A nanobody against a GCN5-related N-acetyltransferase

How does a small binder hold a surface where greasy and charged side chains sit side by side? Covering a methionine can be favorable, but covering a glutamate or arginine strips away water that polar partners must make up for. That is the problem on this largely helical face of a GCN5-related N-acetyltransferase from Paenibacillaceae. Every structure and binding outcome here comes from computation, not experiment.

The target: MSIPNLLVREAVKEDIPFLIELNDQFNGVRRSREEVETDLFNGREVIVVAVMEERVVGFACGQIYKSFCYAEHQAEITEMYIQESTRRNGLAGMMIERLEGIFNHSGVKHIKILTGNKNAKAIKTYENAGYDREDEFVFAKELK

The starting nanobody: EVQLVESGGGLVQAGGSLRLSCVASGITLGNKAQAWYRQPPGNERDWVATISRWGILYADSVKGRFTVSRDNAKNTLYLQMNSLEPEDTATYYCWDNYGDIWGQGTLVTVSS

Numbering runs sequentially along each chain, not by an antibody scheme. All replacements are in the binder, and each variant is compared with the parent sequence, the best design up to that point.

1. We begin with p.Asn97Phe in CDR3. The asparagine lies against target Met94 and hydrogen-bonds to its backbone and to target Glu97. Introduced into the parent sequence, the replacement produces a large predicted loss in binding. No reliable pose emerges. Phenylalanine cannot make the amide's hydrogen bonds, and its ring is probably too bulky here.

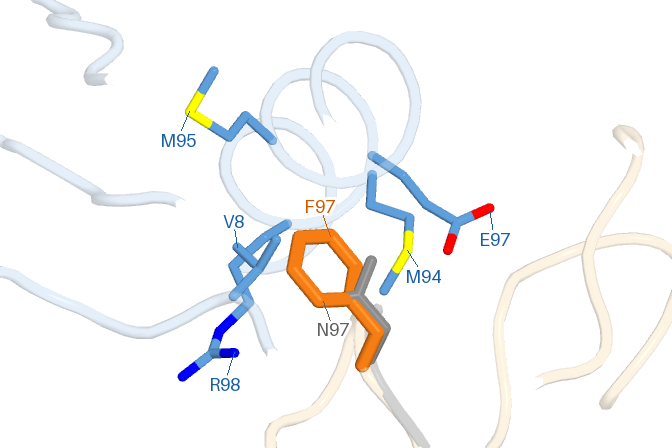
Here p.Asn97Phe is laid onto the earlier pose near target Met94, Glu97 and Arg98, with the old side chain gray, the new one orange and target residues blue. Throughout, dashed lines are the polar contacts of just the one model drawn; a bond that most other predictions lack is treated as absent in the text.

2. Also in CDR3, p.Asp100Ile replaces an aspartate that rests on target Arg98 and forms a salt bridge with it. The variant's predicted grip loosens sharply. The binder cannot be placed with confidence, plausibly because a hydrocarbon offers the arginine's charge no partner.

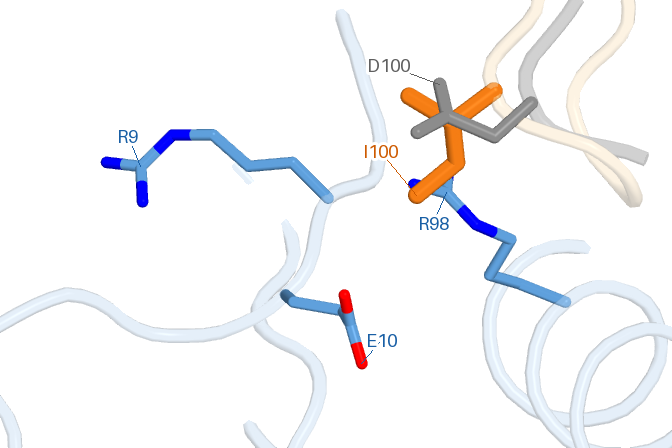
The p.Asp100Ile variant is laid onto the earlier pose beside target Arg9, Glu10 and Arg98.

3. In CDR1, p.Ala33Ser changes an alanine that touches target Met94 and hydrogen-bonds through its backbone to target Glu97. The computed binding outcome is a gain. Serine keeps those contacts and adds a side-chain hydrogen bond to the glutamate, a likely benefit for little extra bulk. Ser33 joins the parent sequence.

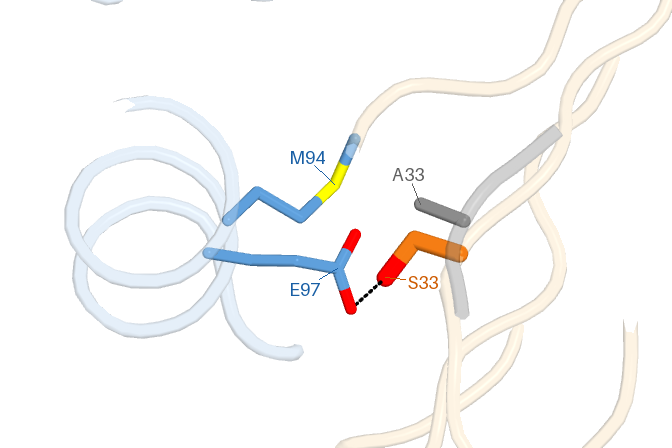
This view shows p.Ala33Ser with target Met94 and Glu97.

4. The pair p.Gln34His/p.Gly99Asn alters CDR1 and CDR3 residues that have no lasting contact with the target. Together they produce a predicted gain in binding. Neither new residue makes steady contact in this model, and binder Asn97 stops packing against target Met94. The contacts do not explain the gain, and neither replacement can claim it alone. Both are carried forward.

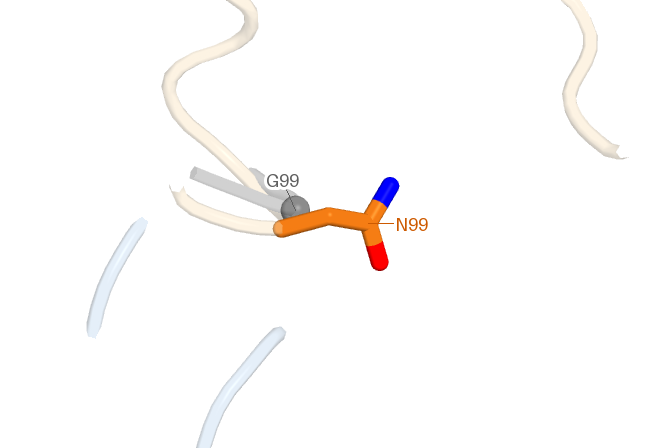
The p.Gly99Asn replacement is shown with no target residue near enough to draw.

5. In CDR2, p.Thr50Val replaces a threonine lying against target Met94. The modelled grip tightens. Valine keeps that contact, binder Asn97 returns to the methionine, and framework Asp46 gains a hydrogen bond to target Asn5. Trading a hydroxyl for a methyl at nearly constant size probably suits the greasy neighbor. Val50 is kept.

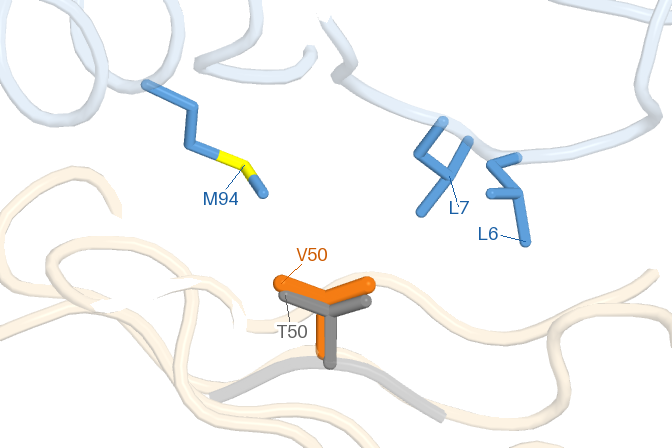
Target Leu6, Leu7 and Met94 appear beside p.Thr50Val.

6. Now take p.Ser33Ala/p.His34Asn. The serine touches target Met94 and bonds to target Glu97, while the histidine has no regular contact. Against the parent sequence, the predicted outcome is a wash. The hydroxyl's bond disappears, Asn34 makes no steady contact, and binder Trp54 now touches the glutamate. That contact or the change at 34 may compensate, but the serine's bond is apparently not indispensable. The parent sequence stands.

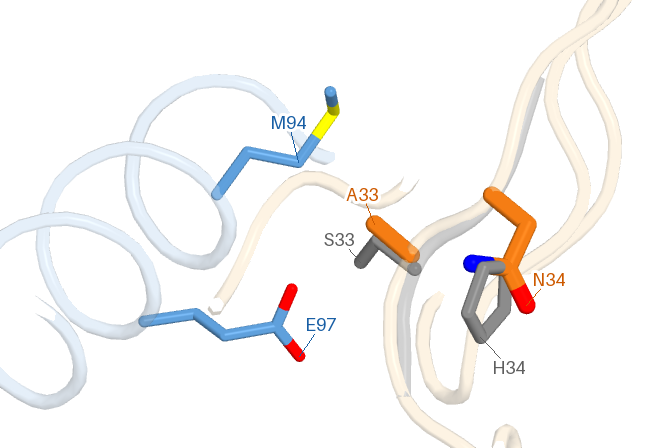
The pair p.Ser33Ala/p.His34Asn is shown with target Met94 and Glu97.

7. With p.Ser33Thr/p.Leu57Tyr, the same serine changes along with a CDR2 leucine that rests on target Asn89. The pair produces a predicted loss in binding and is dropped. Threonine preserves the serine's contacts, while tyrosine touches target Asn89 and Met94 and bonds to the Asn89 backbone. Binder Trp95 and Asn97, however, lose their packing on the methionine. Added bulk may displace them, though we cannot say which replacement is responsible.

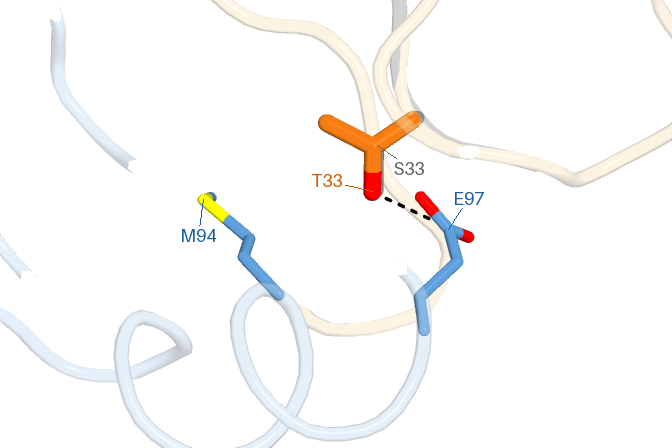
This close-up shows p.Ser33Thr with target Met94 and Glu97.

8. Next comes p.Ser33Asp/p.Asn99Ser. Ser33 bonds to target Glu97, and Asn99, in the current parent's model, touches and hydrogen-bonds to target His105. The predicted grip loosens greatly. Asp33 puts negative charge beside the glutamate, and Ser99 lets go of the histidine. Binder Asn97 also loses its bond to the glutamate and, like Trp54, its packing on target Met94. Repulsion is a plausible cause, but this pair does not isolate it.

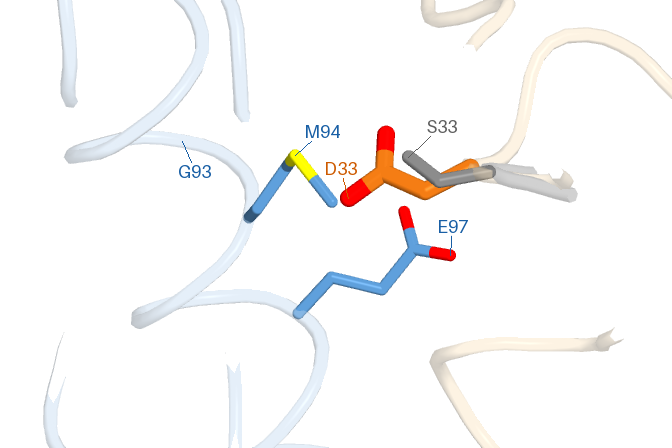
Target Gly93, Met94 and Glu97 are drawn around p.Ser33Asp.

9. In CDR3, p.Tyr98Ser removes a ring that lies across target Glu97, Glu100 and Gly101. The computed binding outcome is a loss. Serine only grazes the helix, and binder Lys32 loses contact with target Glu97. Glycine leaves a flat patch on a helix, which a broad ring probably covers much better.

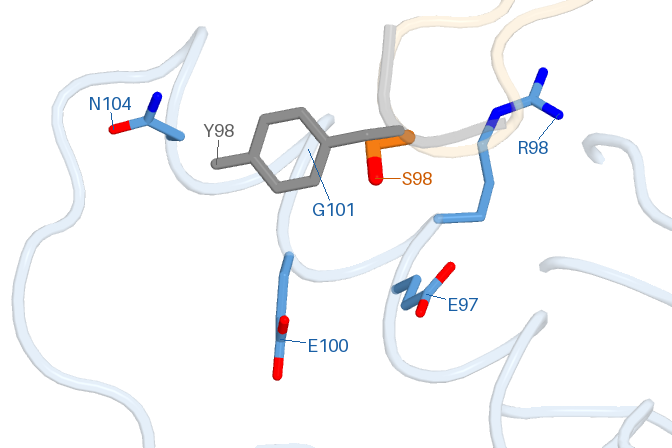
Here p.Tyr98Ser faces target Glu97, Arg98, Glu100, Gly101 and Asn104.

10. In CDR1, p.Lys32Ile replaces a lysine that leans on target Glu97. It produces no net change in predicted binding. Isoleucine scarcely reaches the glutamate, and binder Asn97 stops packing on target Met94. The lysine forms no salt bridge in the model, which may be why it is so easily spared. The parent sequence is unchanged.

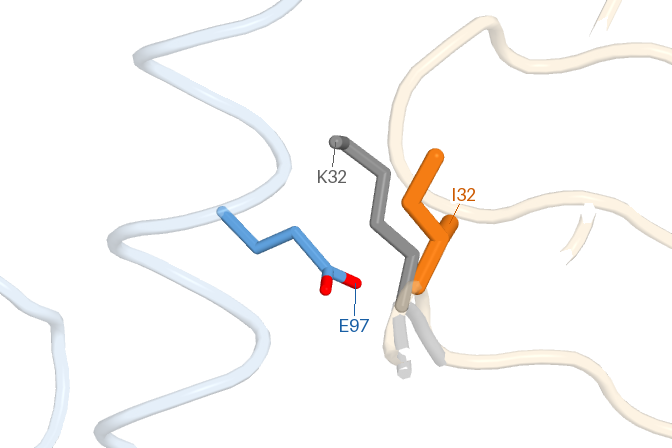
The p.Lys32Ile replacement is shown beside target Glu97.

11. We return to the ring over target Glu97, Glu100 and Gly101 with p.Tyr98Ala. The modelled grip loosens. Alanine just brushes the surface, while binder Lys32 leaves the target's Glu97 and Trp54 leaves its Met94. Small polar and small nonpolar residues both fall short, suggesting that coverage is what tyrosine supplies.

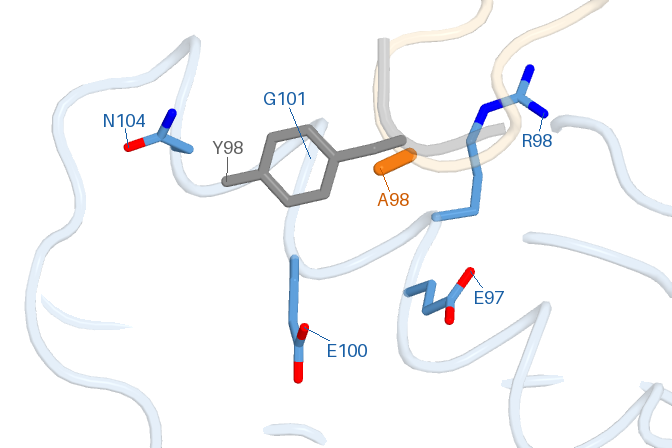
This view places p.Tyr98Ala opposite target Glu97, Arg98, Glu100, Gly101 and Asn104.

12. With p.Val50Tyr, a ring replaces the valine against target Met94. The predicted binding outcome is a large loss. Tyrosine touches target Leu7 and Met94 and bonds to the backbone of target Asn89, but binder Asn97 no longer packs on the methionine. Despite the new contacts, the ring probably crowds a space better suited to valine.

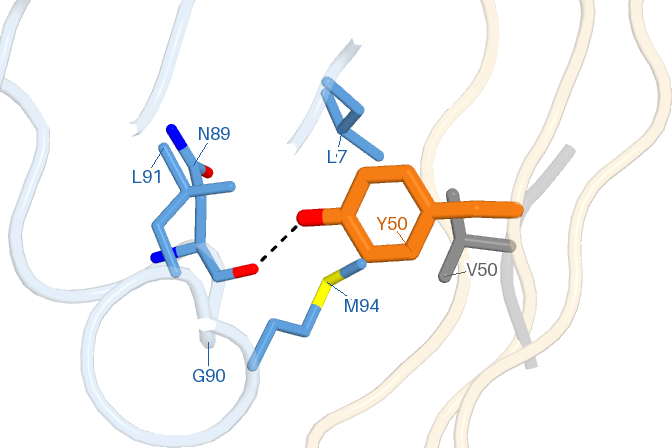
Target Leu7, Asn89, Gly90, Leu91 and Met94 surround p.Val50Tyr.

13. The replacement p.Asn97Lys changes the amide that bonds to target Glu97 and the Met94 backbone. It produces a large predicted loss in binding. The nanobody adopts a different pose, with lysine touching target Phe26 and bonding to target Asn27. Positive charge might seem ideal near a glutamate, but lysine, like phenylalanine, probably cannot reproduce the short amide's fit.

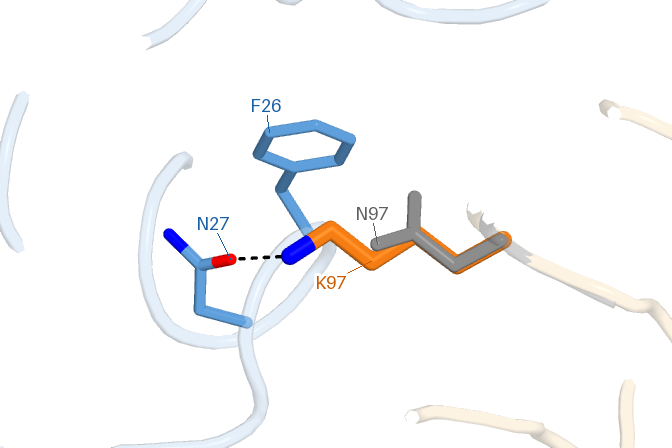
For p.Asn97Lys, the old binder is laid onto the new pose near target Phe26 and Asn27.

14. Back in CDR1, p.Ser33Tyr enlarges the serine next to target Met94 and Glu97. The computed grip loosens markedly. Tyrosine spreads over target Gly90, Gly93, Met94 and Glu97 and bonds to the Gly90 backbone, while binder Trp54 loses both glycines and the methionine. The new ring appears to take the tryptophan's place.

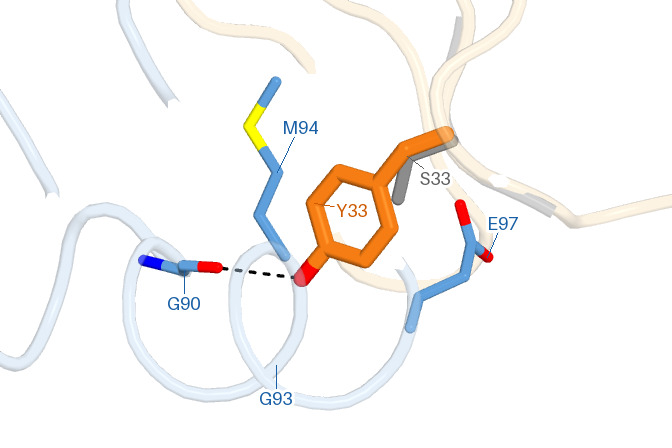
Here p.Ser33Tyr appears with target Gly90, Gly93, Met94 and Glu97.

15. With p.Asp100Glu, the acid paired with target Arg98 grows by a methylene. The predicted outcome is a large loss. The salt bridge survives, but the carboxylate now lies near target Glu10, and binder Asn97 stops packing on target Met94. Taken with the isoleucine result, this suggests that both charge and reach matter.

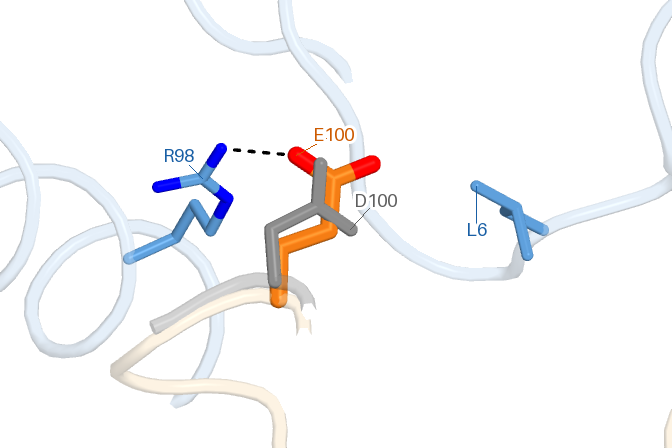
The p.Asp100Glu replacement is drawn with target Leu6 and Arg98.

16. In CDR3, p.Asn99Asp changes the amide that touches and hydrogen-bonds to target His105. It produces no net change in predicted binding. Aspartate keeps both interactions, presumably because it has a similar shape and can also accept a hydrogen bond. The parent sequence keeps Asn99.

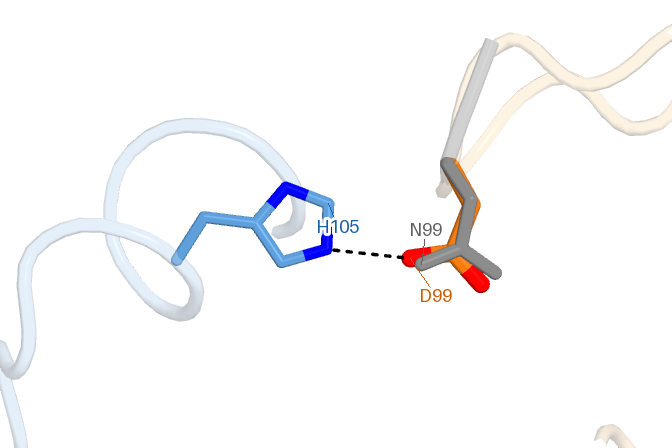
This close-up shows p.Asn99Asp beside target His105.

The best design overall is therefore p.Ala33Ser/p.Gln34His/p.Thr50Val/p.Gly99Asn. Its interface is modelled with confidence, and its predicted binding is far better than that of the starting nanobody.

Its sequence: EVQLVESGGGLVQAGGSLRLSCVASGITLGNKSHAWYRQPPGNERDWVAVISRWGILYADSVKGRFTVSRDNAKNTLYLQMNSLEPEDTATYYCWDNYNDIWGQGTLVTVSS

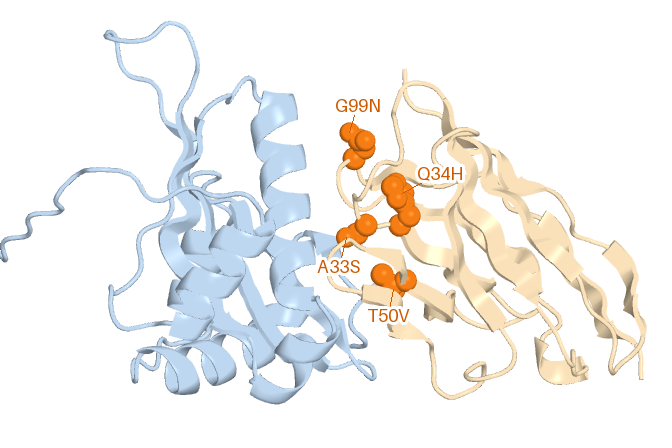
The whole final complex shows the target in pale blue and the binder in pale orange, with side chains that differ from the start as orange spheres.

So what does this target want? The predictions favor a close fit around its Met94, Glu97 and Arg98. On the binder, that means a short amide at 97, a short acid at 100, a small neutral residue at 33 and a compact hydrophobe at 50. They favor a broad ring at 98 over target Gly101, and room for binder Trp54 over target Gly90 and Gly93. Binder position 99 takes asparagine or aspartate against target His105, and position 32 tolerates isoleucine.

The predictions disfavor large side chains at binder positions 33, 50 and 97, small ones at 98, and a longer or uncharged residue at 100. With less certainty, they also disfavor an acid beside target Glu97. On this crowded face, a new contact is worth little if it displaces the neighbors already in place.